# Side-chain edits in a nanobody against a Rickettsiales decarboxylase domain protein

The site posed a problem of mixed chemistry: a binder had to cover leucine, isoleucine and aromatic side chains while accommodating the acids, lysines and backbone polar groups around them. It lay on the Orn/DAP/Arg decarboxylase 2 N-terminal domain-containing protein of a Rickettsiales bacterium, and the binder was a 113-residue nanobody (VHH). All structures and outcomes described here were predicted by computation, and none was checked by experiment.

Target sequence: MNIYNYSTFEISNLEQINSLKKTFKNEKINVIHSFKSLIWQGPFYVKEINKKIDFTKINYIVETNNNLGLIISLIDMGIKKISISNSLDKNVEDKILSIAKKKDVEIYFTKKFKKKKLNFTYKGTQ

Starting nanobody: EVQLVESGGGVVQPGGSLRLSCVASRISIRLHIMAWYRQTPGNQRDWLATITNIATTDYADSVKGRFTVSRDNAKNTVYLQMNSLRPEDTALYYCRDEDLDYWGQGTLVTVSS

Co-folded model of the target and the binder:
């Protein structure tokens, strides 16, 4: 299956991932760690989440917004799936291709994912 | 200006093989997810195969084991090797850049005795 066709959810923490795993027990899904969250949490936070992912059930994709320094840091920390917002300048592209090939990192375009929202109800009578 | 041009289609006997090529111009596909689709007469376009920037591949069940997608980034080209062809493989075959949503014009494959 094309990765863009998996059910895809934007997340910012492990608790959200764990909630999605309970909901989608019998199918593999995508979770995209948003760039907005990443810039406040830092790449080390994402590294710690990555260690806890069951990759047989979850595609964990980290949104980078074309930031070269961030992309390099995430790859060095063992992130295997990243997304970019648009085409890269050629010199940056060459650097990223070399590093991504060496570390087996898949590159996706964030805009291609059809993100779904998971509504959480705070009412206790679920 | 951006073009994906498929080639290598033709007429082949059942059990035969063909290799399709898709050459991209005016864009680099090196980071892109590339895919092959086909459209049979009177039907919708069917996804066949996908290849990532690091050459990880995936296939539709109908072609798994018979078709192989590959890429040559130096030539800005994607290939579809089709083996053990059957009459039901007769279709117009399309290359697609999944990241930019560009389609080629297609190359016709006819499997007929």
């Amino acid at each position: 299956m094309n990765i863009y066709n998996y059910s895809t959810f934007e997340i910012s923490n492990l608790e959200q991932i764990n909630s999605l795993k309970k909901t989608f027990k019998n199918e593999k899904i995508n979770v995209i760690h948003s760039f907005k969250s990443l810039i406040w949490q830092g790449p080390f936070y994402v590294k710690e989440i990555n260690k806890k992912i069951d990759f047989t059930k979850i595609n964990y994709i980290v949104e980078t917004n074309n930031n070269l320094g961030l992309i390099i840091s995430l790859i060095d920390m063992g992130i295997k799936k990243i997304s970019i917002s648009n085409s890269l300048d050629k010199n940056v592209e060459d650097k990223i291709l070399s590093i991504a090939k060496k570390k087996d990192v898949e590159i996706y375009f964030t805009k291609k994912f059809k993100k779904k929202k998971l509504n959480f109800t705070y009412k206790g009578t679920q | 200006e951006v073009q994906l041009v498929e080639s290598g289609g033709g007429v082949v006997q059942p059990g035969g093989s063909l290799r399709l090529s898709c050459v991209a111009s005016r864009i680099s596909i090196r980071l892109h997810i590339m895919a092959w689709y086909r459209q049979t007469p009177g039907n919708q376009r069917d996804w066949l195969a996908t290849i990532t920037n690091i050459a990880t591949t995936d296939y539709a069940d109908s072609v798994k084991g018979r078709f192989t997608v590959s890429r040559d980034n130096a030539k800005n080209t994607v290939y579809l090797q089709m083996n053990s062809l059957r009459p039901e493989d007769t279709a117009l075959y399309y290359c697609r850049d999944e990241d930019l949503d560009y389609w080629g014009q297609g190359t016709l494959v006819t499997v007929s005795s």

Residues are numbered sequentially along each chain, not by an antibody scheme. In the starting model, the nanobody's CDR1 reached the target helix bearing E93, D94 and L97. CDR2 lay along target residues 104–107, and CDR3 met target N2, Y4, F109 and K112. Each variant was made from the current lead, initially the starting design, and compared with it. All edits were in the nanobody.

## L31Y/I33Y

Two aliphatic CDR1 residues became tyrosines. L31 had rested against target L88, E93 and L97, and I33 against target Y4 and Y108. The variant was a much poorer predicted binder. It could not be placed reliably on the target, so no contacts explained the loss and neither edit could be singled out.

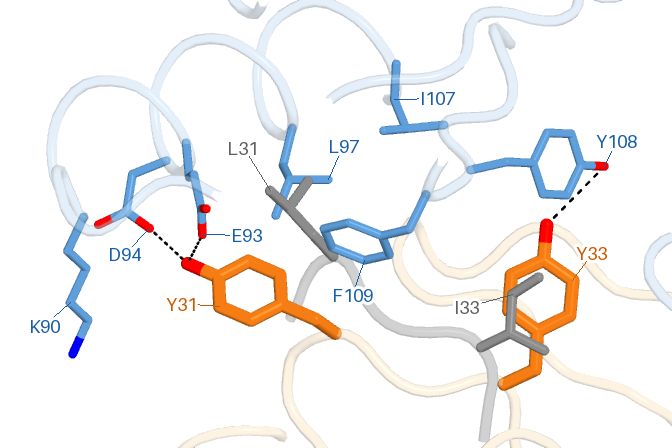
L31Y/I33Y near target E93, L97, Y108 and F109, with old side chains in gray, new ones in orange and target residues in blue. Throughout, dashed lines are the polar contacts of just the one model drawn; the description keeps to bonds found in a majority of the models.

## I33Y/D58E

Tyrosine replaced I33, the neighbor of target Y4 and Y108, while glutamate replaced D58 in CDR2, which had hydrogen-bonded to the backbone of target M1. This pair gave a much poorer predicted binder. Its position on the target was uncertain, leaving the cause unresolved.

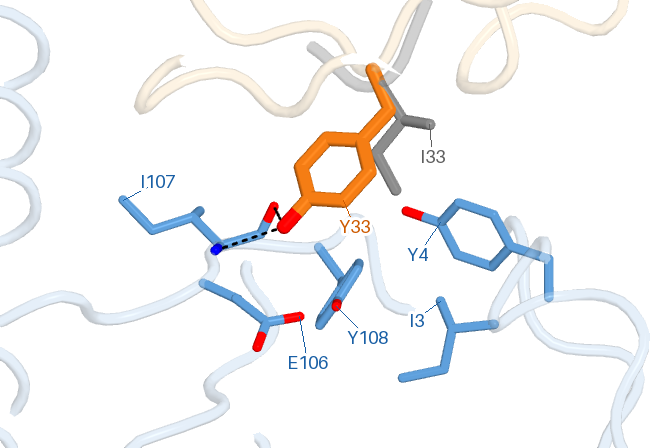
I33Y beside target I3, Y4 and Y108.

## L31M/T52R

Methionine took the place of L31 against target L88, E93 and L97, and arginine that of CDR2 residue T52, which had lain on target E106. The result was a far poorer predicted binder. M31 traded target L88 for I107 and F109, while R52 only grazed target E106 and Y108, forming no salt bridge. Nearby, binder N53 lost its hydrogen bond to the target V105 backbone. The long arginine may have displaced CDR2, although the edits were not separated.

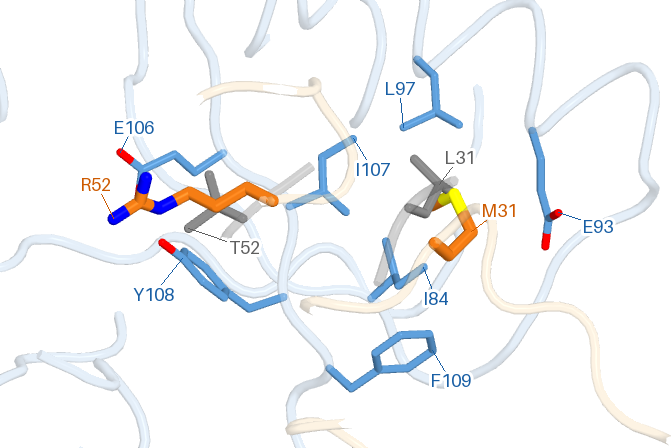
L31M/T52R with target E93, L97, E106 and Y108.

## I33L/E98Y/D99W

Leucine replaced I33 against target Y4 and Y108, and two CDR3 acids became aromatic. E98 had touched target Y4 and hydrogen-bonded to N2 and, through its backbone, K112. D99 had hydrogen-bonded to target Y4 and touched F109. Together the edits made a poorer predicted binder. L33 and Y98 largely preserved the old contacts, but W99 gave up the bond to target Y4 and lay against N86, S87 and F109. That lost bond, or the removal of negative charge near target K112, may have contributed.

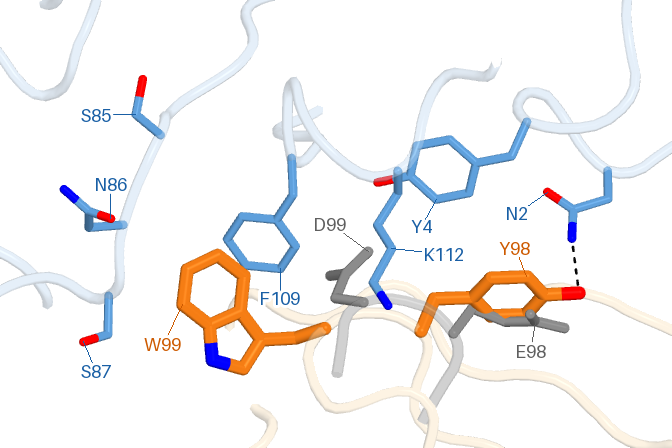
E98Y/D99W with target N2, Y4, S87, F109 and K112.

## L31P/T50R/D99Y

Proline replaced L31, which had touched target L88, E93 and L97. Arginine replaced CDR2 residue T50, which had no stable partner, and tyrosine replaced D99, the hydrogen-bond partner of target Y4. A much poorer predicted binder resulted, with no dependable binding geometry. Proline could have distorted CDR1, or arginine crowded the interface, but no contacts were available to test either idea.

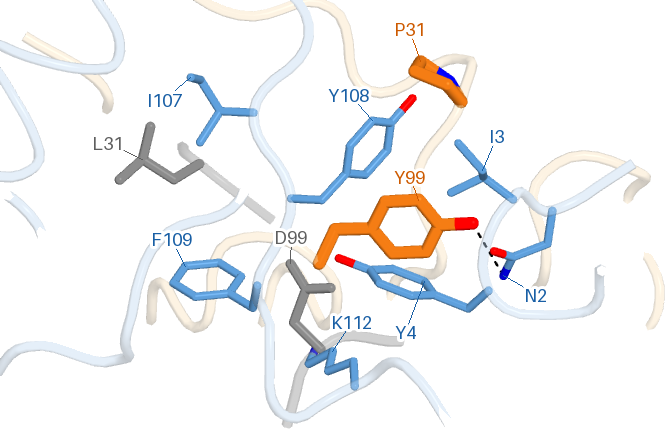
L31P/D99Y near target Y4, I107 and F109.

## T50S/D58E/R96V

T50, with no lasting target contact, became serine, and D58, bonded to the target M1 backbone, became glutamate. R96 in CDR3, which had sat close to the like charge of target K112, became valine. This variant was a better predicted binder and became the current lead.

S50 brushed target N2, E58 only skimmed M1 and Y6, and V96 made no persistent contact. Binder framework residue W47 gained contact with target N2. Because the new side chains touched so little, relief of repulsion from target K112 was a plausible explanation, though R96V was never tested alone.

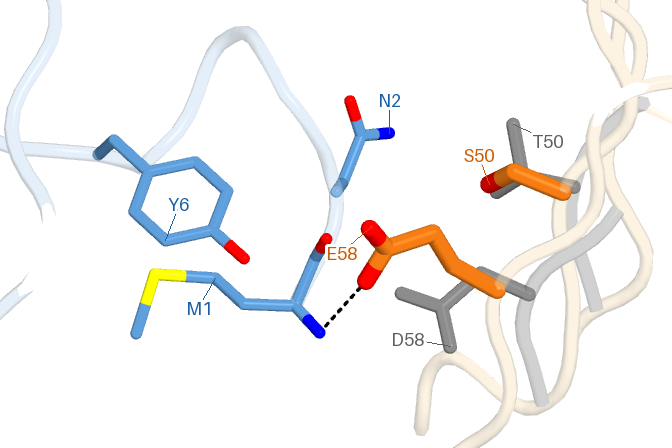
T50S/D58E near target M1, N2 and Y6.

## N53V

Valine replaced N53 in CDR2, which had hydrogen-bonded to the backbone of target V105 and I107 and lain against E106 and I107. The substitution produced a poorer predicted binder. V53 made only glancing contact with target L97, K101, E106 and I107, and new contacts from binder T52 and I54 did not compensate. The target backbone here probably needed a polar partner, which an amide can supply and valine cannot.

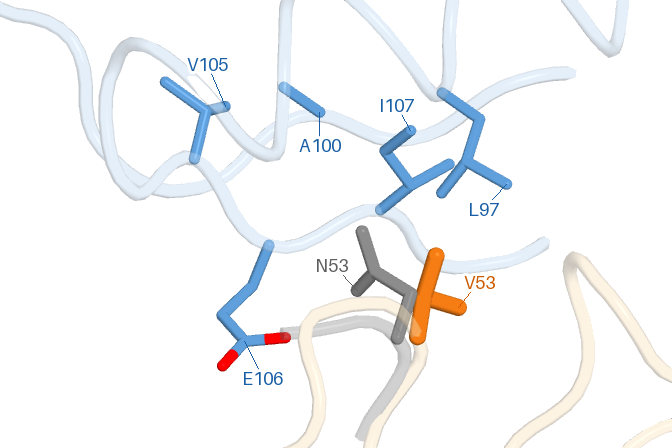
N53V with target L97, V105, E106 and I107.

## D101Q

D101 in CDR3, which had formed a salt bridge with target K112, was changed to glutamine. The variant was a much poorer predicted binder. Q101 scarcely reached the lysine. Since glutamine is polar but neutral, the result suggested that this position depended on negative charge.

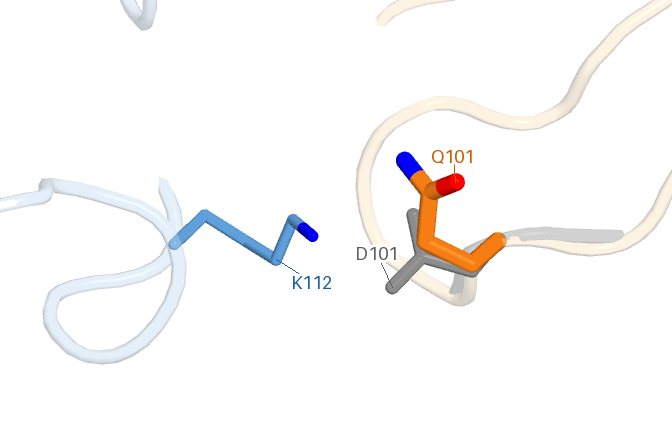
D101Q beside target K112.

## D101I

The same aspartate, paired with target K112 in the current lead, was changed to isoleucine. This too was a far poorer predicted binder, and no trustworthy complex emerged. A hydrocarbon side chain cannot pair with lysine's charge, so both substitutions pointed to the salt bridge as an anchor.

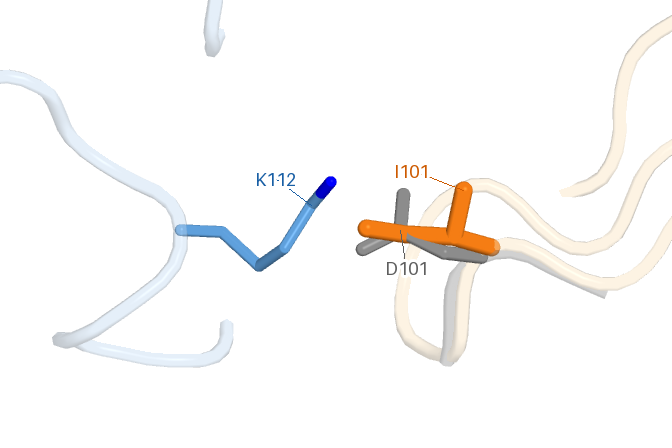
D101I beside target K112.

## D99Y

Tyrosine replaced D99, which had hydrogen-bonded to target Y4 and touched F109. The edit yielded a poorer predicted binder. Y99 lay against target F109, K111 and K112 and hydrogen-bonded to K111, but the bond to Y4 was gone. As with tryptophan earlier, added aromatic surface apparently did not make up for a short acid suited to the hydroxyl of target Y4.

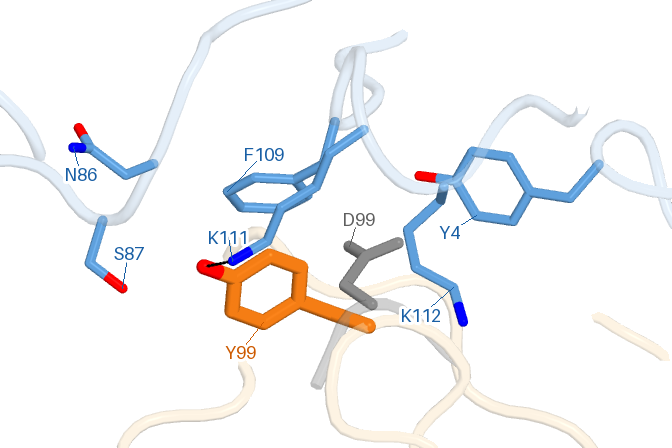
D99Y with target Y4, F109, K111 and K112.

## I33Y

I33, resting against target Y4 and Y108, was changed to tyrosine. The variant proved a better predicted binder and became the current lead. Y33 kept those neighbors, extended to target N2 and I3, and hydrogen-bonded to the I3 backbone. Elsewhere, binder S28 gained a hydrogen bond to target E93, binder T56 lost one to E106, and binder R30 no longer sat near the like charge of target K90.

The ring probably filled more space while its hydroxyl reached a backbone partner. Yet I33Y/D58E had been a much poorer predicted binder and differed from this design only by lacking T50S/R96V. The benefit therefore seemed to depend on one or both of those edits.

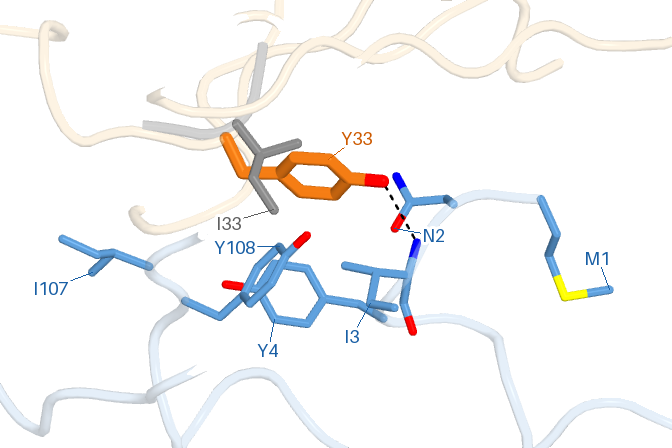
I33Y with target N2, I3, Y4 and Y108.

## N53G/I54P

Glycine replaced N53, the partner of the target V105 and I107 backbone, and proline replaced I54, which had covered target D104, V105 and E106. The outcome was a much poorer predicted binder that could not be positioned with confidence. Loss of the amide and an altered CDR2 backbone were both possible causes.

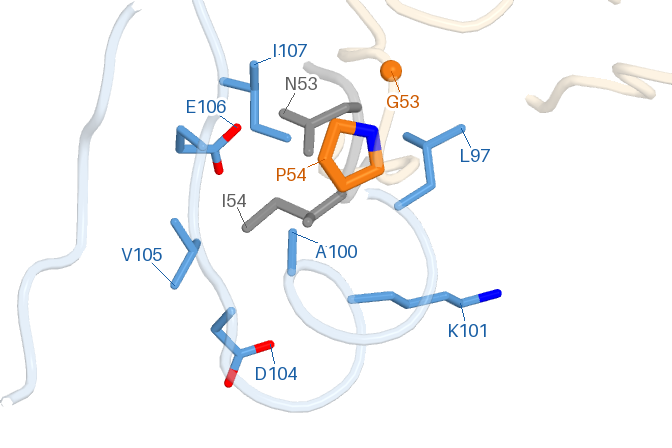
N53G/I54P near target D104, V105, E106 and I107.

## I54K

Lysine was substituted for I54, which had lain across target D104, V105 and E106. It made the nanobody a far poorer predicted binder, with no reliable placement. Despite the nearby acids, a flexible cation may have been a weak substitute for a compact nonpolar group, particularly with target K101 close by.

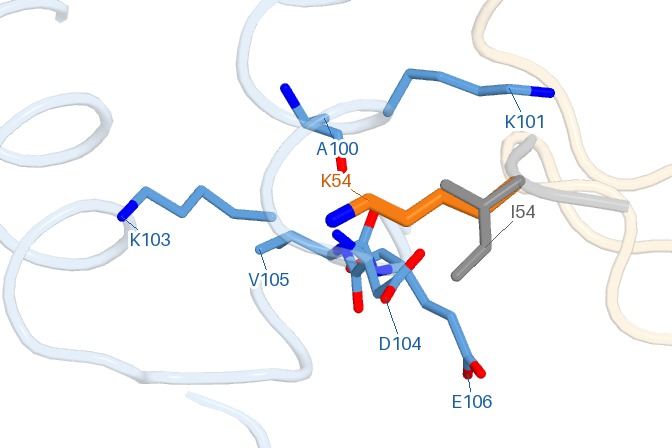
I54K laid onto the earlier design's pose, with target K101, D104, V105 and E106.

## Y33D/I54F/D101A

Aspartate replaced Y33, which had touched target N2, I3, Y4 and Y108. Phenylalanine replaced I54 over target D104, V105 and E106, and alanine replaced D101, the salt-bridge partner of target K112. This combination was a much poorer predicted binder and had no well-defined pose. Given the earlier D101 variants, losing that acid might have sufficed, so little could be concluded about the other edits.

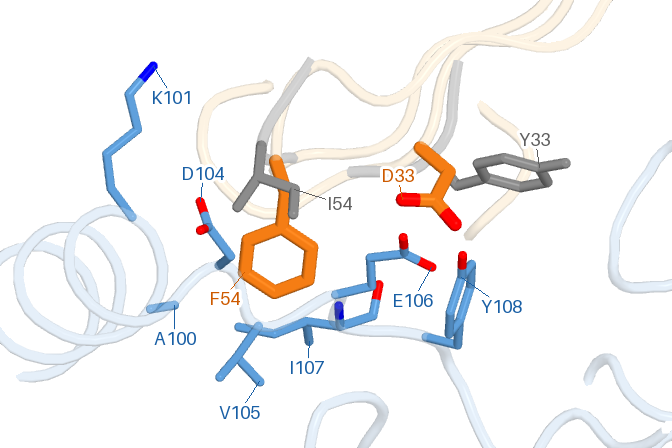
Y33D/I54F laid onto the earlier design's pose, with target D104, V105, E106 and Y108.

## S50L/T52Y/T56Y

Three small CDR2 residues were enlarged, S50 to leucine and T52 and T56 to tyrosine. S50 had brushed target N2, T52 had rested on target E106, and T56 had only grazed it. A far poorer predicted binder emerged, again without a credible placement. Crowding was a possible cause, consistent with the earlier variant carrying arginine at 52.

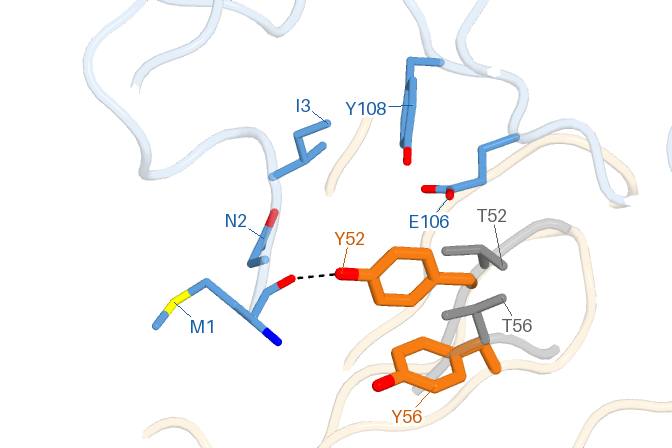
T52Y/T56Y near target N2, E106 and Y108.

## L31Y/T52A

Tyrosine replaced L31, which now touched target E93 and L97, and alanine replaced T52 against target E106. The pair gave a better predicted binder, which became the current lead. Y31 spread across target L88, E93, L97, I107 and F109 and hydrogen-bonded to the L88 backbone, while A52 still met E106. Binder S28 lost its bond to target E93, and binder H32 its contact with F109.

The ring's fit to this largely nonpolar patch plausibly helped, though alanine may also have contributed. The same tyrosines at 31 and 33 had given a much poorer predicted binder in the starting design, again suggesting that their value depended on the other edits.

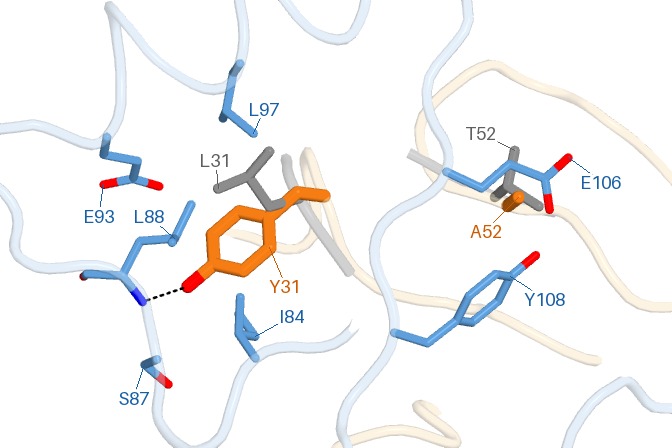
L31Y/T52A with target L88, E93, L97 and E106.

## Y31T

Threonine replaced Y31, which had touched target L88, E93, L97, I107 and F109 and bonded to the L88 backbone. The variant was a poorer predicted binder. T31 reached only target E93. With A52 unchanged, this supported a role for the tyrosine itself, since threonine also has a hydroxyl but seemed too short to span the patch.

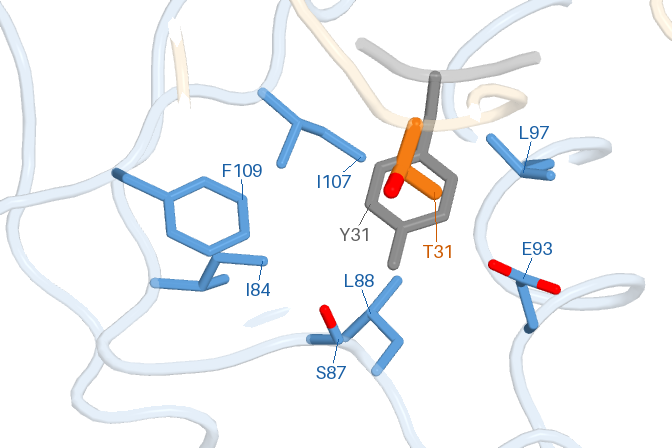
Y31T with target L88, E93, L97, I107 and F109.

## The final design

The best design overall carried L31Y/I33Y/T50S/T52A/D58E/R96V. It was a far better predicted binder than the starting nanobody, and its interface was modelled with confidence.

Final nanobody: EVQLVESGGGVVQPGGSLRLSCVASRISIRYHYMAWYRQTPGNQRDWLASIANIATTEYADSVKGRFTVSRDNAKNTVYLQMNSLRPEDTALYYCVDEDLDYWGQGTLVTVSS

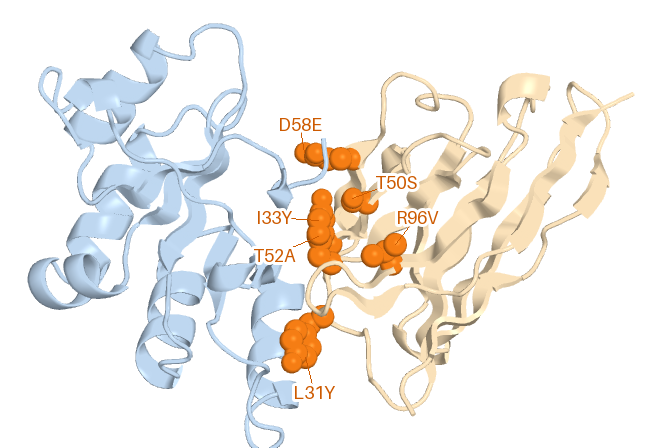
The final complex, with the target in pale blue, the binder in pale orange and side chains that differ from the start as orange spheres.

## What the predictions favored

In CDR1, the predictions favored tyrosines at binder positions 31 and 33, each combining broad packing with a hydrogen bond to the target backbone, at L88 and I3 respectively. They did so only in designs already carrying T50S/D58E/R96V. In CDR2, they favored asparagine at 53 for the backbone of target V105 and I107, isoleucine at 54 and, less certainly, small residues at 50 and 52. In CDR3, they favored aspartate at 99 for target Y4 and at 101 for target K112. Binder R30, salt-bridged to target D94, and W47, against target M1 and N2, also contributed contacts but were never varied, while E98 was changed only in combination.

The predictions argued against neutralizing binder position 101, placing aromatics at 99, removing the amide at 53, putting lysine at 54 or shrinking 31 to threonine. On the weaker evidence of combined edits, they also disfavored prolines at 31 and 54, bulk at 50 and 52, and a positive charge at 96 beside target K112.